Interviewer: The target is a DUF3024 domain-containing protein from Vibrio: MSVVNLILHQLEKAAELACHRRNQNLPFEVGTANYAVVEQGVVFMQNHYKMDSNHSDYSSVVAKITYTEHPLYWSLWLRQETQGTETWIPYEYLSGSRTLKEVIEVVVMDPHNSIWFQK

The starting antibody Fv, numbered sequentially along each chain, is: VH: QVQLQESGPGLVKPSETLSVTCTVSGGSISSGNYYWGWIRQPPGKGLEWIGSIFNRGFKFYNPSLKSRVTISVDTSKNQFSLKLSSVTAADTAVYYCARNEGPPRSRGGPRSPLYFLHWGQGTLVTVSS VL: DIQMTQSPSTLSASVGDSVTITCRASQSISSYLAWYQQKPGKAPKLLIYKASNLQSGVPSRFSGSGSGTEFTLTISSLQPDDFATYYCQQEYYLEWTFGQGTKLEIK

Backbone model:
């Protein structure tokens, strides 16, 4: 039985490191990057904390990376809410890549300030 | 401390829709920073996760049940509900609602604990003619 | 889809014994595994999280270990209150998969 999904575990490790990289240099009041593993992808969240507490105040779902296997291709999506309906739209500046590292660097660097909430 | 309590119909006829509601007290379901789950247990059998909801609209369902499951939230009543369509005798179970631990205390790890810390007491729903 | 397999399904033991329950995952879940205790007519109660961390208020005779695909729950010096059903649950995927349970019965 093939019991290991190597592609998903590669993505999970990359997502973990991406969140760690973002969290190293952020002020606490901006919140922290977090992720979760789903079927064929990862979802990124931003946790917000009260100033005087280690208890989370609220979380925002911001982005996800999904993949296909044949061919291997990585897609980046942003979360949007329209009239109470939440949808995923392709990231305008890099909707996908054959290289996971390229997509992860975009999530980490957020070069257009459109993935993570700033404040 | 958050507390959860299930309420349900007790008895449902085959082919109809099973509906159970979880009422939350001591916390807010609208916060959007917890996973709120439905788990069931047929008499004498093990636990089966049905589905969870995060951020009032981000939903995850057990693949084996996905086509029959809807989870919804009523923020004004601080409740979330499960609907399971086209039931058979195999859907007879105690239905539990639960909430995870929540996000890390601080800037610890980048990953929220997913285990269920807070459980309701469960409500038995029987599917019978 | 991930499967969690517990062994044994039923375990008979006496007060004072030490027992070990095993949980195996069909895929690696790193250390993301929880253990629950359940008594008849009651909701499950969390015992262990992230494979080896003891939940507050749980007696120290309970311990967990493992990573990857194989995990164990050990109960040393069994007490009457420990006769119950035990479940493992993977917490790696947003799928919340439980093992089928191990019933610990008094001999």
């Amino acid at each position: 039985m093939s019991v290991v999904n190597l592609i998903l575990h590669q993505l999970e490790k990359a997502a973990e490191l991406a969140c760690h990289r973002r969290n190293q240099n952020l002020p606490f009041e901006v919140g922290t990057a977090n992720y979760a593993v789903v079927e064929q992808g990862v979802v990124f969240m931003q946790n917000h904390y009260k100033m005087d507490s280690n208890h989370s105040d609220y979380s925002s779902v911001v982005a996800k990376i999904t993949y296909t296997e044949h061919p291997l291709y990585w897609s980046l999506w942003l979360r949007q809410e329209t009239q109470g309906t939440e949808t995923w739209i392709p990231y305008e500046y890099l909707s996908g890549s054959r290289t996971l590292k390229e997509v992860i660097e975009v999530v980490v660097m957020d070069p257009h300030n459109s993935i993570w909430f700033q404040k | 401390q958050v507390q959860l309590q299930e309420s349900g119909p007790g008895l449902v006829k085959p082919s109809e829709t099973l509906s159970v509601t979880c009422t939350v007290s001591g916390g807010s379901i609208s916060s959007g920073n917890y996973y709120w789950g439905w788990i069931r247990q047929p008499p004498g059998k093990g636990l089966e996760w049905i589905g969870s909801i995060f951020n009032r609209g981000f939903k995850f369902y057990n693949p084996s049940l996905k086509s029959r499951v809807t989870i919804s939230v009523d923020t004004s009543k601080n409740q979330f509900s499960l609907k399971l369509s086209s039931v058979t005798a195999a859907d007879t179970a105690v239905y539990y609602c639960a909430r995870n631990e929540g996000p890390p205390r601080s800037r610890g790890g980048p990953r929220s604990p997913l285990y269920f810390l807070h459980w309701g007491q469960g409500t038995l729903v029987t599917v019978s003619s | 889809d991930i499967q969690m397999t517990q062994s044994p399904s039923t375990l008979s033991a006496s007060v004072g014994d030490s027992v070990t329950i095993t949980c195996r995952a069909s895929q690696s879940i790193s250390s993301y595994l929880a253990w629950y205790q359940q008594k008849p007519g009651k909701a499950p109660k969390l015992l262990i999280y992230k494979a080896s961390n003891l939940q507050s208020g749980v007696p120290s005779r309970f311990s967990g270990s493992g990573s990857g695909t194989e995990f164990t729950l050990t109960i040393s010096s069994l007490q009457p209150d420990d006769f119950a059903t035990y479940y493992c649950q993977q917490e790696y995927y947003l799928e919340w998969t439980f093992g089928q349970g191990t019933k610990l019965e008094i001999k």

Designer: All structures and changes in binding here are computed, not measured.

Interviewer: The first round is VH S106K with VL Y92K. S106 has no lasting contact, while Y92 hydrogen-bonds to target H9 and rests against E12 and V37. What happens to affinity?

Designer: Predicted affinity falls sharply, and no reliable bound structure emerges. Losing the aromatic ring probably hurts, though either lysine could be responsible.

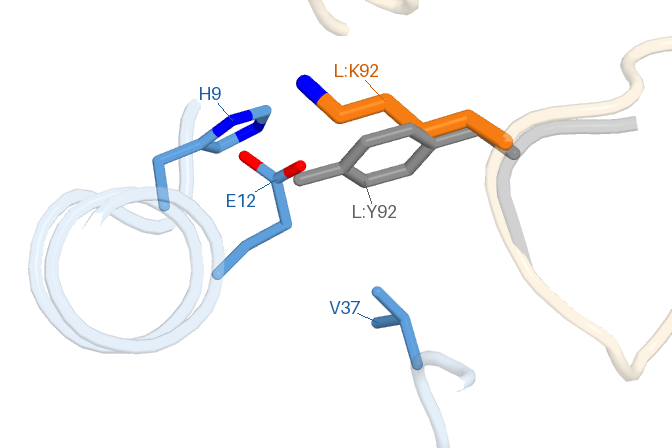
VL Y92K overlaid on the earlier pose near target H9, E12 and V37, with old side chains gray, new ones orange and target residues blue. The close-ups each come from a single predicted structure, whose polar contacts are dashed; the description keeps to bonds found in a majority of the models.

Interviewer: Next is VH G108T/P110Y. G108 has no regular partner; P110 touches target E16, C19 and Y35, pairing with Y35's backbone. Is affinity left intact?

Designer: It is predicted to increase, making this the baseline. T108's backbone hydrogen-bonds to target H20, while Y110 keeps only the E16 contact. Replacing both glycine and proline may reshape CDR-H3 to fit better.

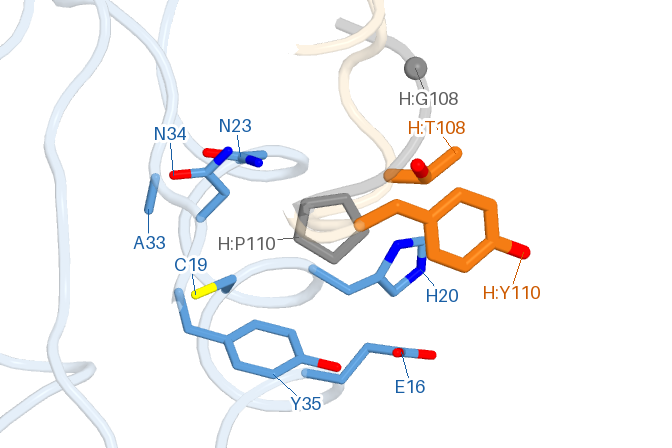
VH G108T/P110Y near target E16, H20 and Y35.

Interviewer: How does VH S112G with VL L94Y alter recognition? S112 hydrogen-bonds to target N34; L94 touches A36 and V38 and pairs with V37's backbone.

Designer: Modelled recognition worsens greatly. The antibody shifts, G112 loses N34, and Y94 merely leans on V37. Both substitutions remove hydrogen bonds to one target strand, which plausibly loosens the grip.

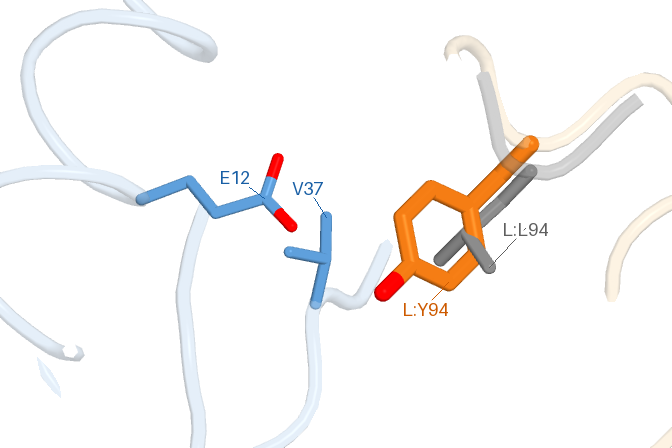
VL L94Y near target E12 and V37, with the old binder overlaid on the new pose.

Interviewer: VH R111 forms a salt bridge with target E12 and lies against Y35; VL Y93 touches L8, V37 and V38. What's the verdict on VH R111Y with VL Y93F?

Designer: Unfavorable: much weaker predicted binding, with no dependable pose. I suspect the loss of a flexible, positive side chain near E12, but Y93's missing hydroxyl could also matter.

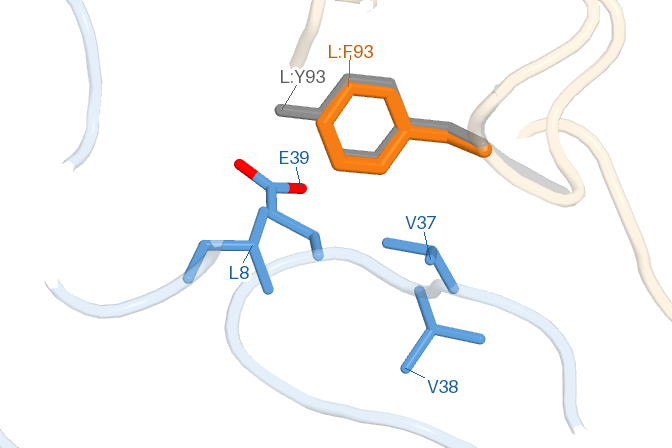
VL Y93F near target L8, V37 and V38.

Interviewer: VH P104 grazes target Y49, and VL E95 sits near the similarly charged target E39. State how VH P104Y with VL E95R alters the interaction.

Designer: The computed interaction is greatly diminished, and its geometry is uncertain. Reversing the charge looks helpful on paper, so the contacts don't explain this. Perhaps proline braces CDR-H3.

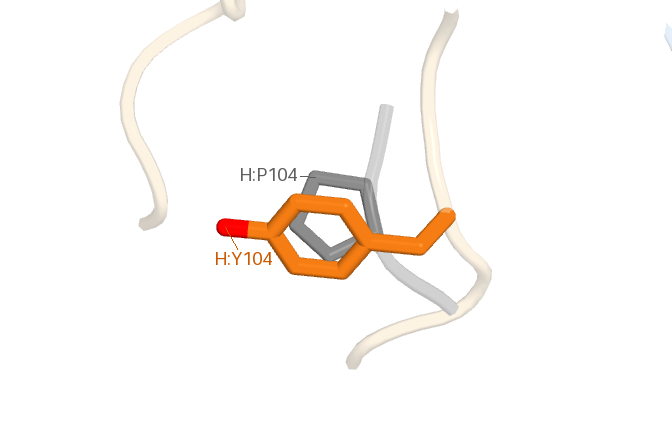
VH P104Y, with no target residue close enough to draw.

Interviewer: VH R105 touches target Y49 and N54 and hydrogen-bonds to S53's backbone; VH Y110 touches E16. What does R105T/Y110N do to affinity?

Designer: Predicted affinity plunges, leaving no trustworthy pose. Threonine probably cannot match arginine's reach into that target loop, and asparagine offers less packing surface than tyrosine.

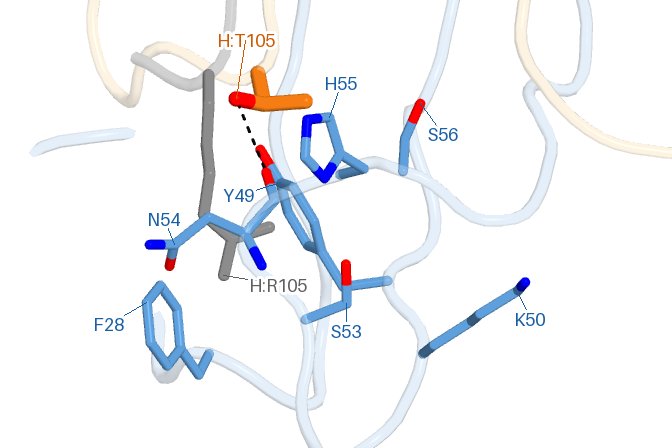
VH R105T near target Y49, S53 and N54.

Interviewer: Does VH Y34Q/F58L preserve affinity? Y34 brushes target H55, while F58, in CDR-H2, nestles against V43, V61, R79 and W88.

Designer: Yes, predicted affinity is about the same, and the baseline stays. Q34 hydrogen-bonds to target N47 and S59, while L58 retains only V61 and R79. A gain may be offsetting a loss.

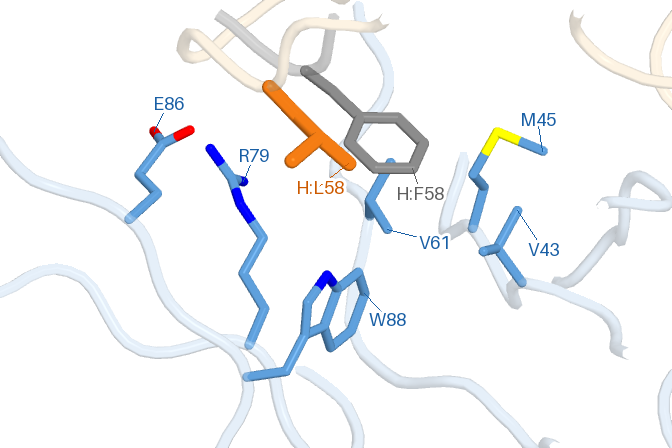
VH F58L near target V43, V61, R79 and W88.

Interviewer: How does VH S31Q/S112R affect recognition? S31 skims target D57 and Y58, and S112 has its bond to N34.

Designer: Recognition worsens in the model. Q31 still only skims D57, and R112 trades the N34 bond for contact with M45. That site may favor a small hydrogen-bonding residue.

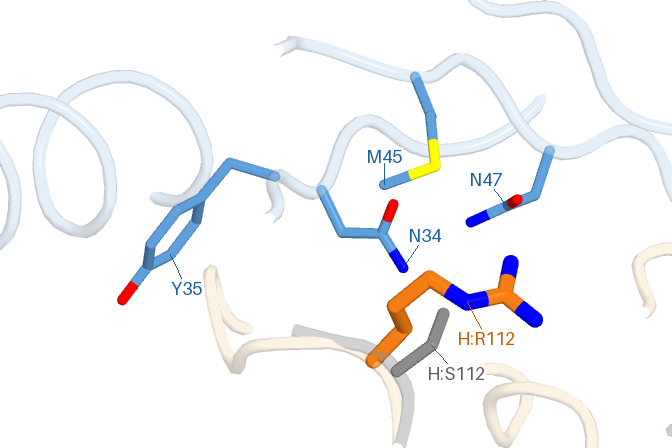
VH S112R near target N34 and M45.

Interviewer: And the verdict on VH F60Y/R111K? F60 lightly touches target V38; R111 has its E12 salt bridge and Y35 contact.

Designer: Favorable: stronger predicted binding, and a new baseline. Y60 remains peripheral. K111 gives up the salt bridge but lies against Y35 and V37. VH Y110 leaves E16 for N34 and N47, and VH S112 pairs with Y35's backbone. Lysine may seat the loop better, although Y60 could contribute.

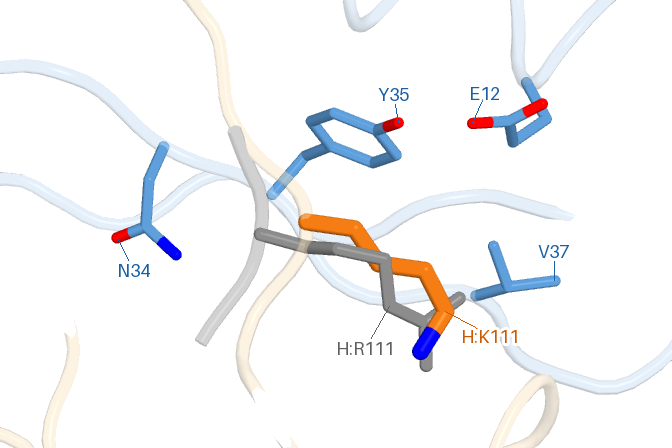
VH R111K near target E12, Y35 and V37.

Interviewer: VH R56 has no persistent contact, whereas VH S112 now bonds to both target N34 and Y35. Describe the interaction after R56A/S112P.

Designer: It is predicted to be severely diminished, with no convincing pose. Proline lacks both serine's hydroxyl and a backbone NH, making it the likelier culprit.

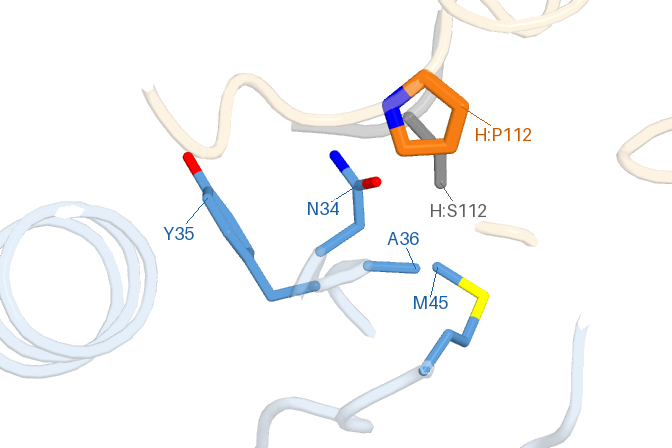
VH S112P near target N34 and Y35.

Interviewer: What happens to affinity with VH K111V alone, replacing the lysine against target Y35 and V37?

Designer: Computed affinity falls steeply, and the antibody has no clear placement. Since arginine and lysine both serve here, length and positive charge near target E12 probably matter more than hydrophobicity.

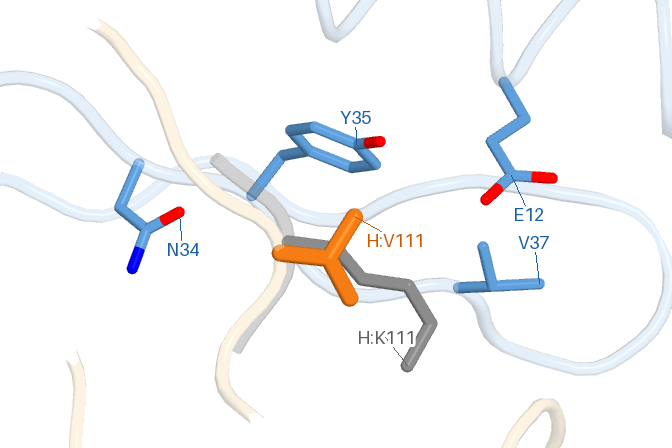
VH K111V near target E12, Y35 and V37.

Interviewer: VH G57, in CDR-H2, makes no sustained contact. Does G57A leave affinity intact?

Designer: Predicted affinity actually increases, so this becomes the baseline. A57 meets target G84 and T85. VH S31, N33 and N55 gain contacts with target S59, Y58 and V61 respectively, although VL loses touch with A36. The methyl group may fill a gap and steady the loop.

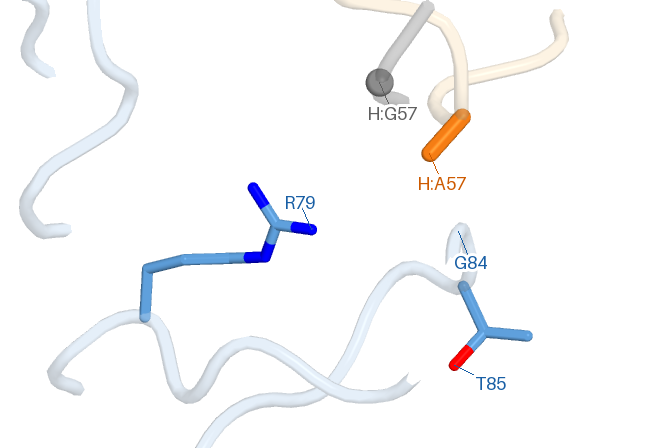
VH G57A near target G84 and T85.

Interviewer: VH F58 now touches target V61, R79, E86 and W88; VL Y92 covers L8, H9, E12 and V37. How does VH F58Y with VL Y92S change recognition?

Designer: Modelled recognition is far worse. Y58 only grazes R79, and S92 has no stable partner. Serine is probably too small, and the added hydroxyl at 58 may fit poorly. A restored salt bridge from VH 111 to target E12 doesn't compensate.

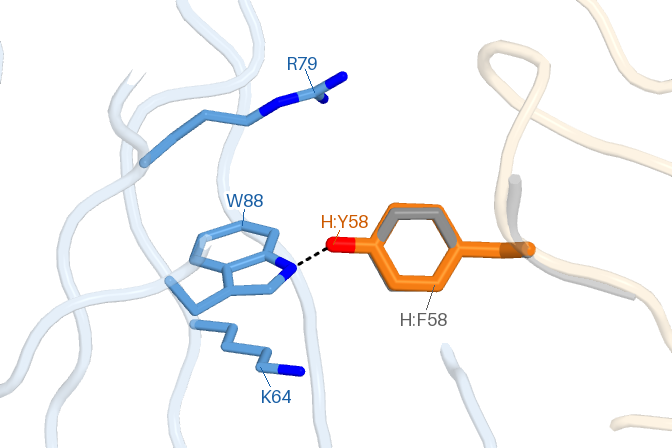
VH F58Y near target R79 and W88, with the old binder overlaid on the new pose.

Interviewer: What's the verdict on VH Y34S/R107Y? Y34 brushes target H55 and S56. R107 hydrogen-bonds to the backbone of N23 and L26 and also contacts Q24 and F28.

Designer: Unfavorable: weaker predicted binding. Neither new residue holds a contact. Arginine likely matters more, since it can donate several hydrogen bonds to the carbonyls where the target helix ends.

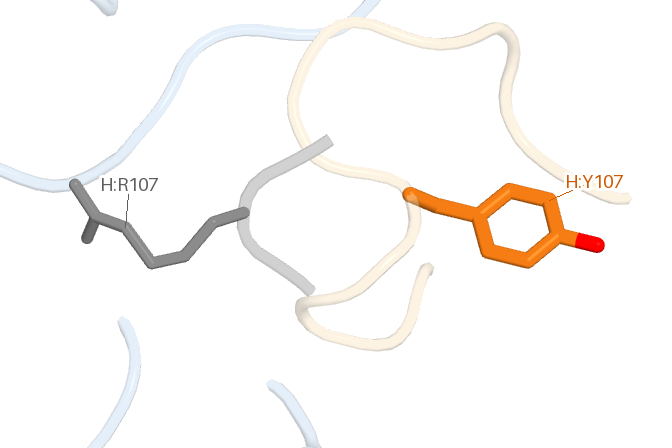
VH R107Y, with the old binder overlaid on the new pose and no target residue close enough to draw.

Interviewer: State how VH F58V alone alters the interaction, given the ring's contacts with target V61, R79, E86 and W88.

Designer: The predicted interaction is diminished. V58 reaches only V61, and VH A57 loses target G84. Valine appears too short to span this patch.

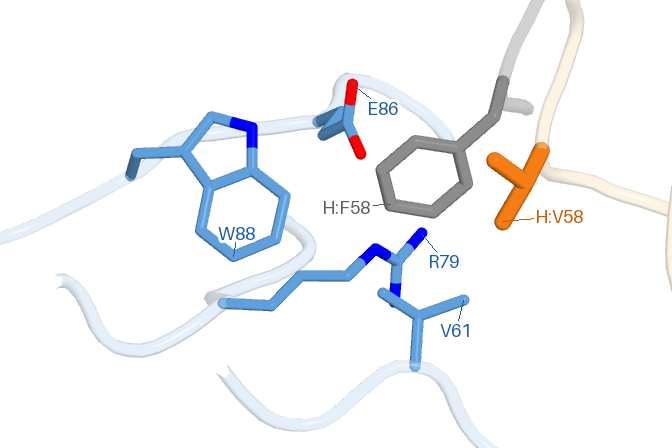
VH F58V near target V61, R79, E86 and W88.

Interviewer: VH F58P/R107M replaces that same ring and the arginine bonded to target N23 and L26. What happens to affinity?

Designer: It is expected to fall sharply. P58 touches only E86, and M107 finds no lasting partner. Proline probably covers too little surface, while methionine has length but lacks arginine's hydrogen-bond donors.

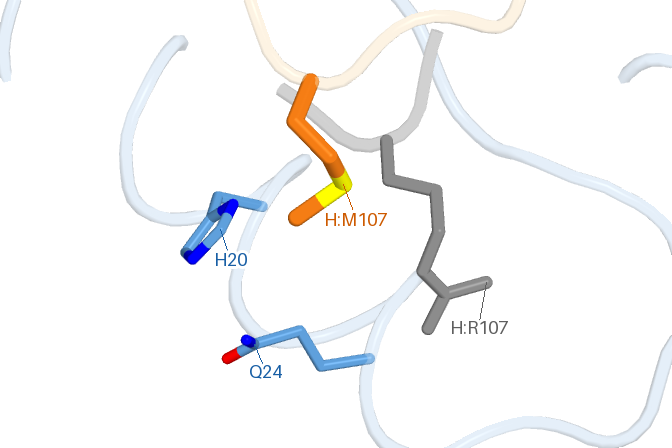
VH R107M near target H20 and Q24, with the old binder overlaid on the new pose.

Interviewer: Which design is best overall?

Designer: The one carrying VH G57A/F60Y/G108T/P110Y/R111K, with VL unchanged. It has a confidently modelled interface and is predicted to bind far better than the start: VH: QVQLQESGPGLVKPSETLSVTCTVSGGSISSGNYYWGWIRQPPGKGLEWIGSIFNRAFKYYNPSLKSRVTISVDTSKNQFSLKLSSVTAADTAVYYCARNEGPPRSRTGYKSPLYFLHWGQGTLVTVSS VL: DIQMTQSPSTLSASVGDSVTITCRASQSISSYLAWYQQKPGKAPKLLIYKASNLQSGVPSRFSGSGSGTEFTLTISSLQPDDFATYYCQQEYYLEWTFGQGTKLEIK

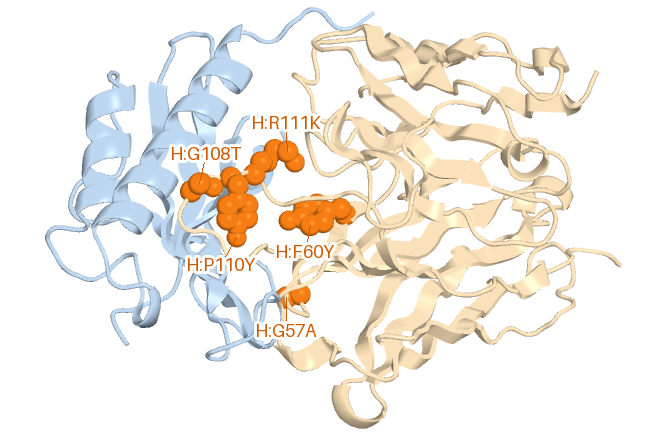
The final complex, with the target pale blue, the binder pale orange and side chains that differ from the start as orange spheres.

Interviewer: So what does this target want from a binder?

Designer: The predictions favor backbone pairing along target N34 to V37, supplied by VH Y110, VH S112 and VL L94. They prefer a small hydrogen-bonding side chain at VH 112 and a long, positive one at VH 111, even without a salt bridge.

They also favor arginines at VH 105 and 107 to bond with the target backbone, and VH T108 beside target H20. In CDR-H2, alanine at 57 meets target G84 and T85, while phenylalanine at 58 spans V61 to W88. VL Y92 provides a ring and a hydrogen bond at target H9.

The models argue against valine at VH 58 or 111, each tested alone. Less certainly, because those substitutions came in pairs, they discourage replacing VH R105, VH R107 or VL Y92, or putting glycine, arginine or proline at VH 112.